Mutating a minibinder against a Eubacteriales phage tail protein

The target is a phage tail protein from Eubacteriales, or possibly one domain of it.

Target sequence: MIETLEFIREQMEILEIPYEFMAWSSDVKYPYFVAEISEIEPTTEDGLEEKKIIITGFTRDNWMELIEVQEKIKKAFPSIGGKTAVLDDGSGIAVFYDTALPIPTGEAELKKIEIYLTIKLWKVE

Starting binder sequence: NKKILRLLIAFAKHMYANLKKAIKKYKKDAKGGKGNKKTRKRFIKEIIELLIMFIKFARALLKKAKKQ

In silico complex, binder last:
């Protein structure tokens, strides 16, 4: 888990995306992105773990700021084949782009996008 | 040991899918008249990276099995 989260954080850093896991902890500067891992799927008989991550982005300027980040993420994590790596613990990881959804907020100026990724993990226990 | 073998095969299947994707991309680039040295070098680099990842995974899996 920690290695998986670190891998995602490193990829966001490489992409120059303002990113934190679970919650933004500093003073808010737009745009910013936070991630949540949705429910952990049971391990398959093959030992493969599968997780979903939702990266939520916010801005008070134009939609282009969010769309540009969406495109960076989509390129970095191809839907077919994914971004594959071997983590520091030796586990295999692959990250795949699924989709992105603009989300209405309760504030006229605040713009929100949810970006969905799938994580496959071949965990070396 | 069945878990170790299943995991190795599962990762191998994933790496094979990525290999097929790399070959398809190379064939598309070559068909477009871009079968130059730069395109071939990029393809070879991708193949080498896939092999290195698989070797790292396999070595780590075996190392963990020995520590049990």

All structures and outcomes described here are model predictions, and none was measured in an experiment.

1. The first design carried Asn18Glu, in the binder's first helix. Asn18 had rested against target Gly81 and hydrogen-bonded to its backbone. Predicted affinity fell sharply, and no reliable pose emerged. A carboxylate cannot donate a hydrogen bond as an amide can, so the longer, charged glutamate was probably a poor partner for this loop.

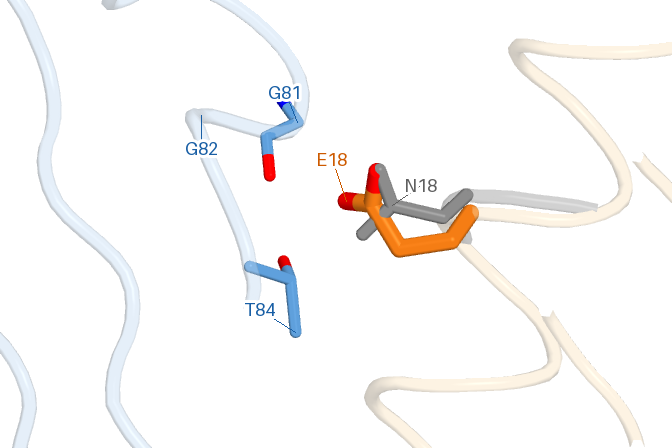
Asn18Glu laid onto the parent's pose near target Gly81, Gly82 and Thr84, with the old side chain gray, the new one orange and target residues blue. The close-ups each come from a single predicted structure, whose polar contacts are dashed; the text goes by what most predictions agree on, which may be fewer bonds.

2. Leu7Glu, Ala10Ser and Phe11Tyr came together. Leu7 had lain against target Gly47 and Trp122, Ala10 had grazed Asp46 and Trp122, and Phe11 had contacted Thr84, Gly92 and Trp122. The design scored far below the parent sequence and could not be placed with confidence. Polar groups may have been costly around the target's tryptophan, though no single mutation could be blamed.

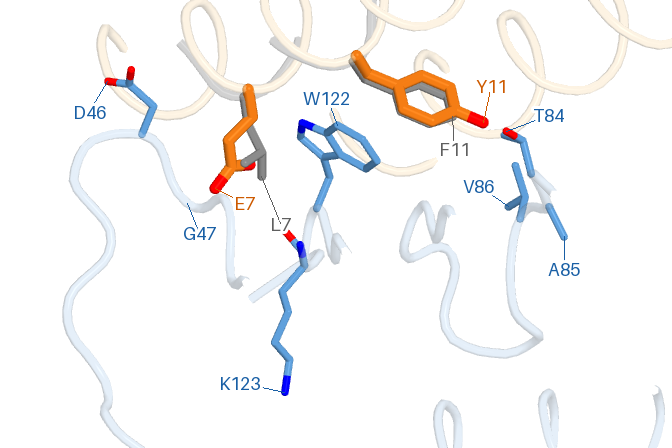
Phe11Tyr and Leu7Glu, with target Asp46, Gly47, Thr84, Val86 and Trp122.

3. This design combined Ala10Ser, His14Phe and Ala60Val. Ala10 had skimmed target Asp46 and Trp122, and Ala60, in the second helix, had touched Gly90. His14 had hydrogen-bonded to target Thr84 and leaned on Ala94, Phe96 and Trp122. The predicted effect was strongly negative. Ser10 gained a hydrogen bond to target Trp122 and Val60 reached Val124, but Phe14 kept only the nonpolar contacts. Binder Phe11 also left target Thr84 and Gly92, and Lys21 lost its bond to the Ile80 backbone. Those losses may have outweighed the gains.

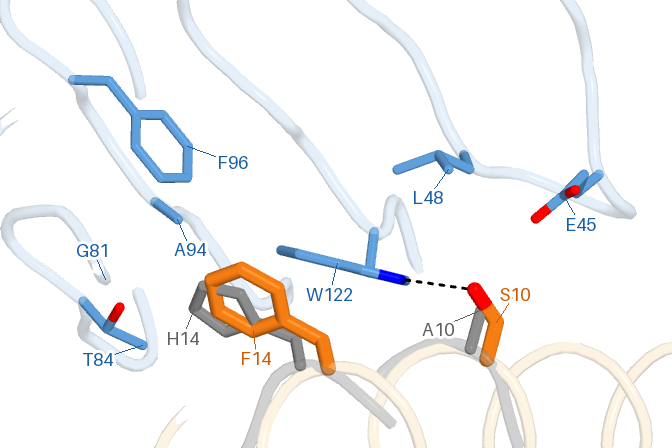
His14Phe and Ala10Ser, with target Thr84, Ala94, Phe96 and Trp122.

4. Arg6Leu, Leu61Arg and Lys64Leu were tried as a set. Arg6 had touched target Asp46, Leu61 had met Val124, and Lys64 had spanned Val124 and Glu125. The design ranked much worse. Leu6 stayed on target Asp46, Leu64 kept only Val124, and Arg61 hydrogen-bonded to the backbones of Gly90 and Trp122, while binder Phe57 left Val124 and met Gly92. The new bonds may not have repaid the cost of partly burying an arginine, but the three effects could not be separated.

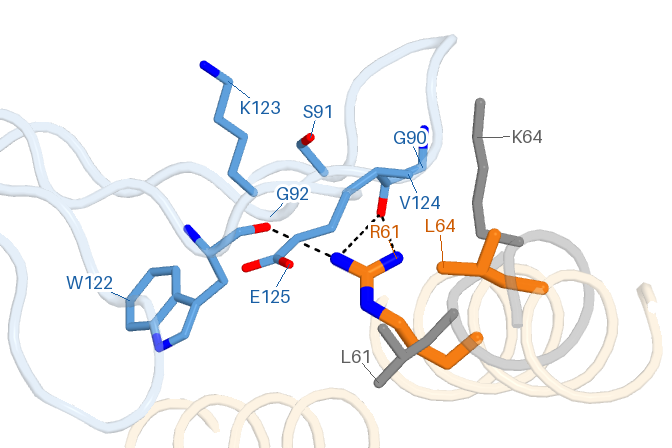
Leu61Arg and Lys64Leu, with target Gly90, Trp122, Val124 and Glu125.

5. Phe11Gly removed the ring that had sat against target Thr84, Gly92 and Trp122. It was predicted to destabilize the complex severely, and the binder had no dependable placement. Glycine presumably left a hole in the middle of the interface, and it also tends to weaken helices.

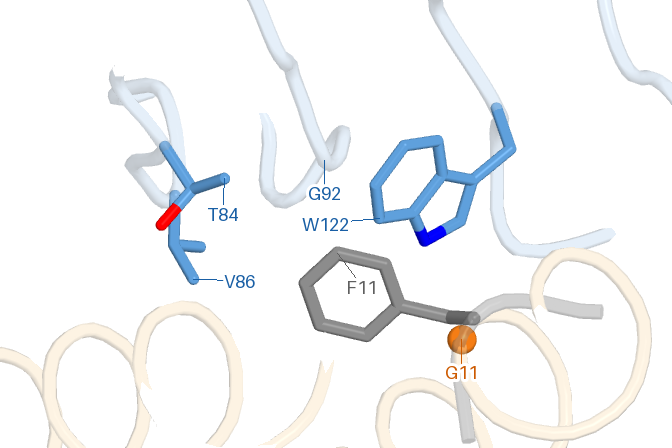
Phe11Gly, with target Thr84, Val86, Gly92 and Trp122.

6. Leu7Val, Ala10Ser and His14Phe changed three residues facing target Trp122, which Ala10 had only brushed. Leu7 had also touched target Gly47, and His14 had met Ala94 and Phe96 and bonded to Thr84. Predicted affinity dropped steeply, with no trustworthy pose. Valine's shorter reach and the loss of the histidine's polar ring could both have contributed.

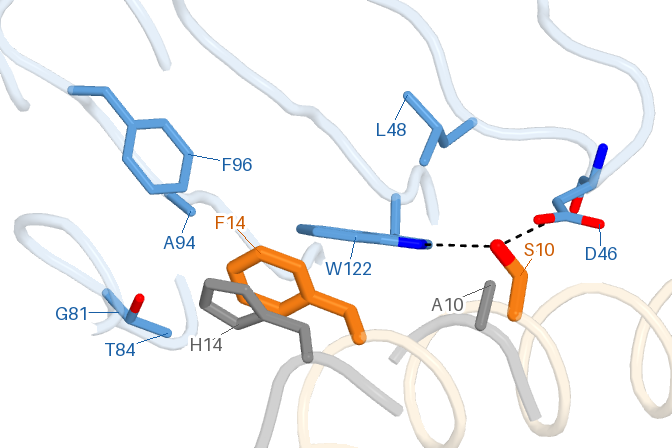
His14Phe and Ala10Ser, with target Asp46, Thr84, Ala94, Phe96 and Trp122.

7. Phe11Asn put a small amide where the ring had met target Thr84, Gly92 and Trp122. The design scored far below the parent sequence, and its binding mode was unresolved. Together with the glycine result, this suggested that the site needed a sizeable nonpolar surface.

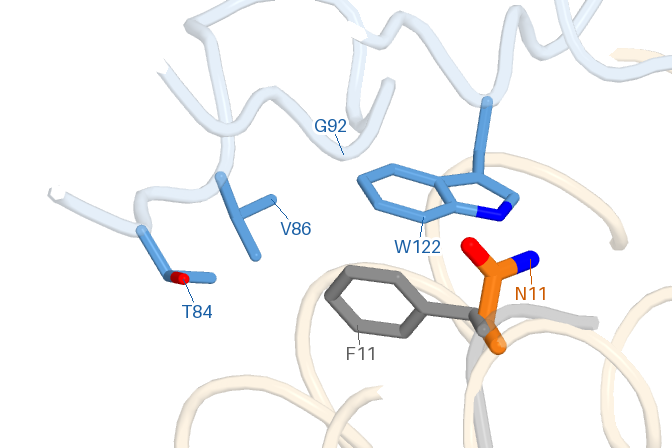
Phe11Asn laid onto the parent's pose, with target Thr84, Val86, Gly92 and Trp122.

8. Leu61Phe enlarged a side chain that had rested on target Val124. The predicted effect was large and negative. Phe61 touched both Lys123 and Val124 of the target, while binder Phe57 lost Val124 and gained Gly92, just as it had alongside Arg61. A bulkier residue at 61 may have crowded its neighbor on the helix.

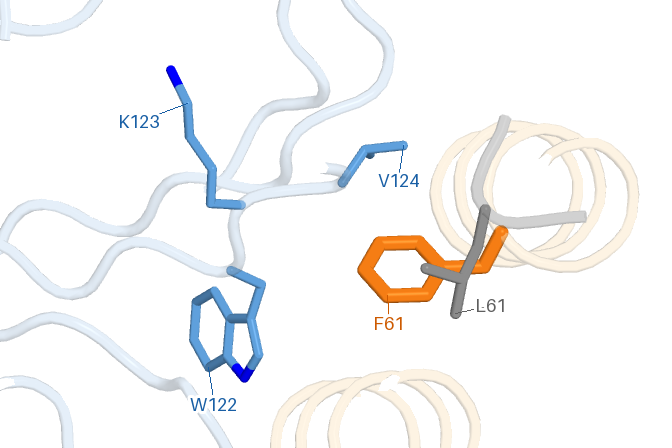
Leu61Phe, with target Trp122, Lys123 and Val124.

9. Met53Gln replaced a methionine that had lain along target Thr84, Ala85 and Val86. The design ranked far worse, and the binder shifted. Gln53 hydrogen-bonded to target Thr84 and to the backbones of Gly82 and Thr84, but gave up Ala85 and Val86. Binder Leu7 lost target Gly47, Phe11 lost Gly92, and His14 traded its Thr84 bond for one to the Gly81 backbone. The amide seemingly found polar partners at the expense of the original fit.

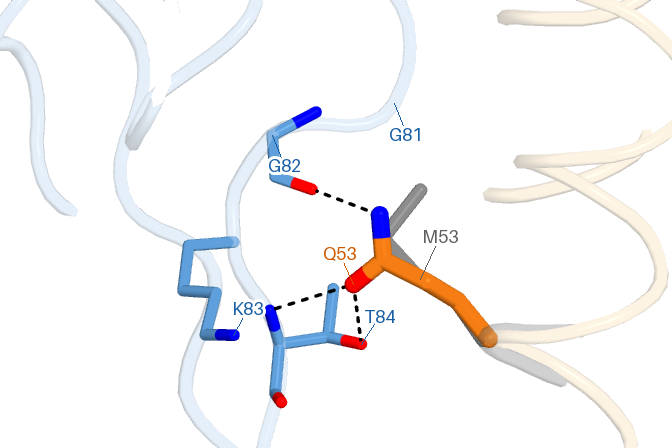
Met53Gln, with the old binder laid onto the new pose beside target Gly81, Gly82, Lys83 and Thr84.

10. Lys21Leu changed a residue that had touched target Ile80 and hydrogen-bonded to its backbone. Predicted affinity rose, and this design became the parent sequence. Leu21 kept the Ile80 contact without the bond, and binder Ala60 now reached target Val124. Leucine probably suited the nonpolar isoleucine better, and a flexible lysine's hydrogen bond may have been worth little.

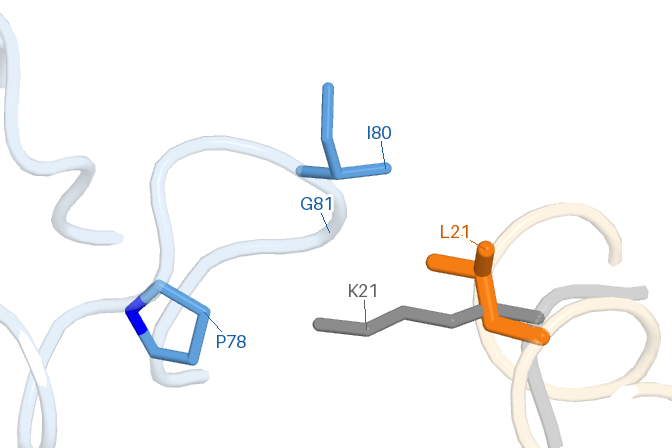
Lys21Leu, with target Pro78, Ile80 and Gly81.

11. His14Phe was next made alone, on the Leu21 parent. His14 had bonded to target Thr84 and contacted Ala94, Phe96 and Trp122. The design scored below the parent sequence. Phe14 touched all of these residues but made no hydrogen bond. Binder Phe11 also lost target Thr84, and Asn18 lost its bond to the Gly81 backbone. Histidine apparently offered both a ring and a polar anchor, of which phenylalanine could replace only the ring.

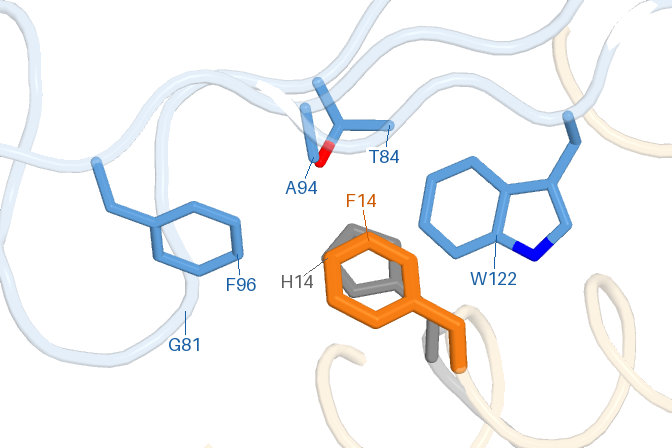
His14Phe, with target Gly81, Thr84, Ala94, Phe96 and Trp122.

12. Ala10Trp introduced a large ring where alanine had only just reached target Trp122. Predicted affinity fell a long way, and no convincing pose remained. The alanine's slight contact evidently did not mean spare room, and the indole probably kept the helix from seating.

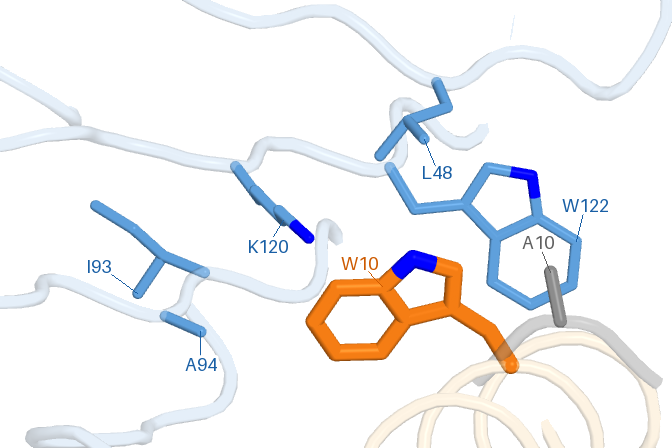
Ala10Trp, with target Leu48, Ala94, Lys120 and Trp122.

13. Phe11Trp, Phe57Ile and Lys64Asn altered both helices. Phe11 had contacted target Thr84, Gly92 and Trp122, Phe57 had met Trp122 and Val124, and Lys64 had touched Glu125. The combination was predicted to destabilize the complex greatly and gave no credible pose. Reshaping both phenylalanines may have spoiled the fit around the target's tryptophan, although each mutation's share was unknown.

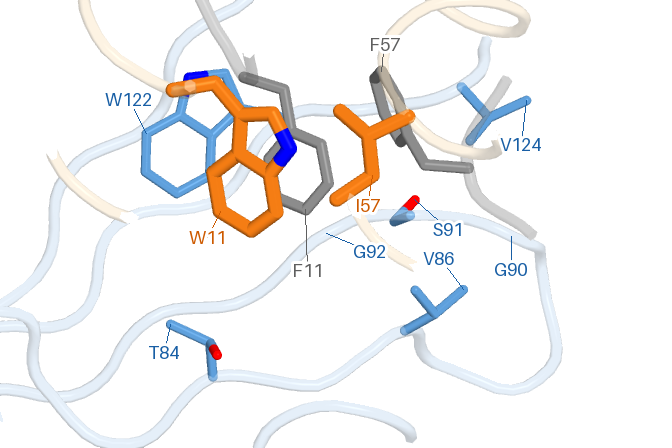
Phe57Ile and Phe11Trp, with target Thr84, Gly92, Trp122 and Val124.

14. Lys3His changed a residue near the binder's N-terminus that had lightly brushed target Glu45, Asp46 and Gly47. The design ranked much worse. The pose moved and His3 lay against target Val124, while binder Arg6 lost its Glu45 salt bridge and Asp46 contact, and Phe11 left Gly92. Lysine's charge may have helped orient the helix toward the acidic loop, since its slight contacts hardly explained so large an effect.

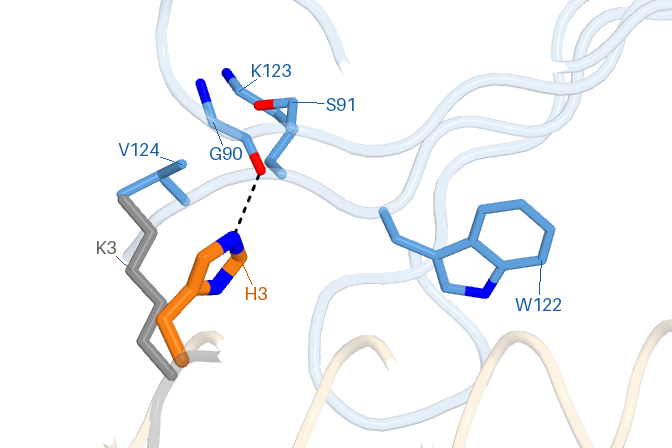
Lys3His, with the old binder laid onto the new pose near target Trp122, Lys123 and Val124.

15. Ala10Tyr, Phe11Ser and His14Val came together. Ala10 had grazed target Trp122, Phe11 had covered Thr84, Gly92 and Trp122, and His14 had bonded to Thr84 and touched Ala94, Phe96 and Trp122. The predicted effect was heavily negative, and the binder's position was uncertain. Added bulk at 10 and lost rings at 11 and 14 were all plausible causes.

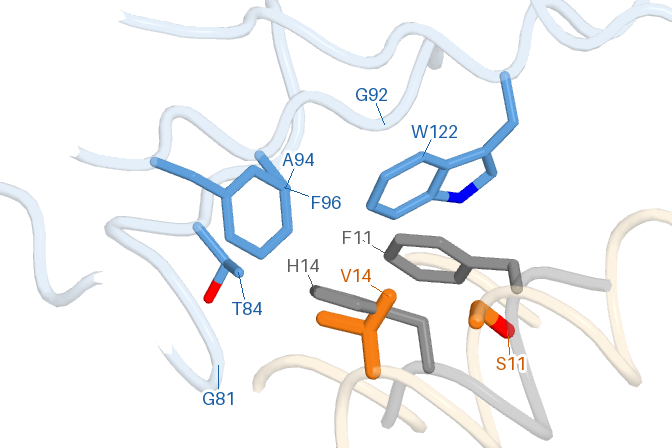
His14Val and Phe11Ser, with target Thr84, Gly92, Ala94, Phe96 and Trp122.

16. This design carried Arg6Tyr, Phe57Gly and Leu61Phe. Arg6 had formed a salt bridge with target Glu45 and touched Asp46, Phe57 had rested on Trp122 and Val124, and Leu61 had skimmed Val124. It scored far below the parent sequence. Tyr6 kept only target Asp46, Gly57 scarcely reached Val86 and Gly90, and Phe61 took up Trp122 and Val124. Binder Asn18 also lost its bond to target Gly81. The ring at 61 apparently could not make up for the combined losses.

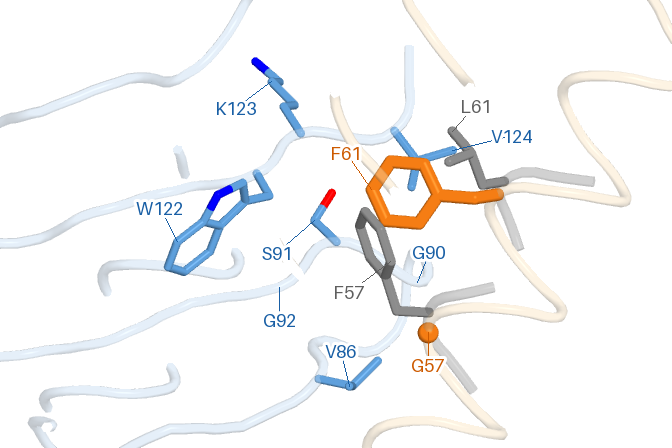
Phe57Gly and Leu61Phe, with target Val86, Gly90, Trp122 and Val124.

17. Ala10Ser, Lys25Gln and Lys64Leu were combined. Ala10 had brushed target Trp122, Lys25 had made no lasting target contact, and Lys64 had touched Glu125. Predicted affinity rose, and all three mutations were kept. Ser10 hydrogen-bonded to target Trp122, Leu64 covered Val124 as well as Glu125, and Gln25 stayed clear. Binder Arg6 moved its salt bridge from target Glu45 to Asp46, and Phe57 added Gly92 while keeping Val124. The new bond and extra nonpolar contact may have helped, but none of the mutations was tested alone. Ser10 and Leu64 had each appeared in much poorer designs, where their companions may have been responsible.

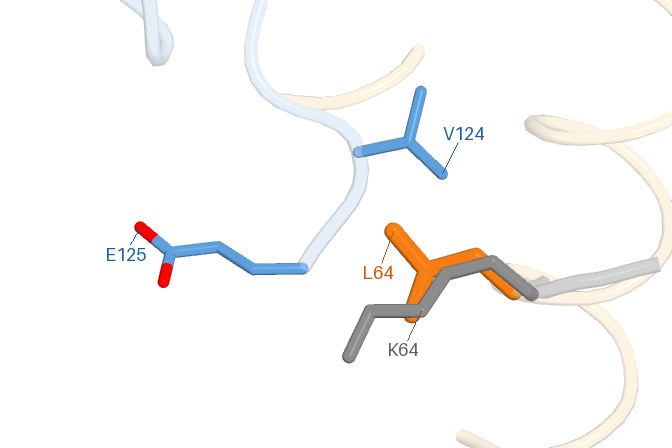
Lys64Leu, with target Val124 and Glu125.

Design 17 was the best overall. With Ala10Ser, Lys21Leu, Lys25Gln and Lys64Leu, it ranked far better than the starting binder and had a confidently predicted interface.

Final binder sequence: NKKILRLLISFAKHMYANLKLAIKQYKKDAKGGKGNKKTRKRFIKEIIELLIMFIKFARALLKLAKKQ

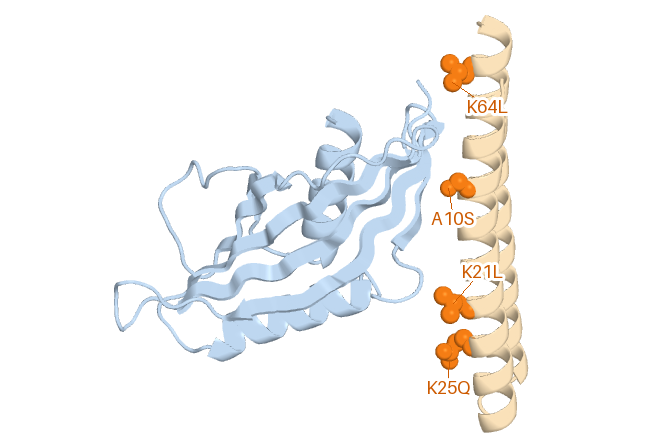
The final complex, with the target pale blue, the binder pale orange and side chains that differ from the start as orange spheres.

The predictions favored a largely nonpolar binder face around target Trp122, built from Leu7, Phe11 and Phe57. Phe11 had the firmest support, since every design that replaced it lost a reliable pose. Binder position 10 suited a small residue, alanine or serine, while position 14 preferred histidine, which could both pack and hydrogen-bond to target Thr84. Along the rest of the target, the predictions favored binder Asn18 at the Gly81 backbone, Leu21 on Ile80 and Met53 along Thr84 to Val86. Leu61, and more tentatively Leu64, suited target Val124, and the positive charges of binder Lys3 and Arg6 appeared to suit the acidic loop at Glu45 and Asp46.

The predictions disfavored large rings at binder positions 10 and 61, a small or polar residue at 11, glutamate at 18 and glutamine at 53. Extra hydrogen bonds did not rescue designs in which the surrounding packing was disturbed.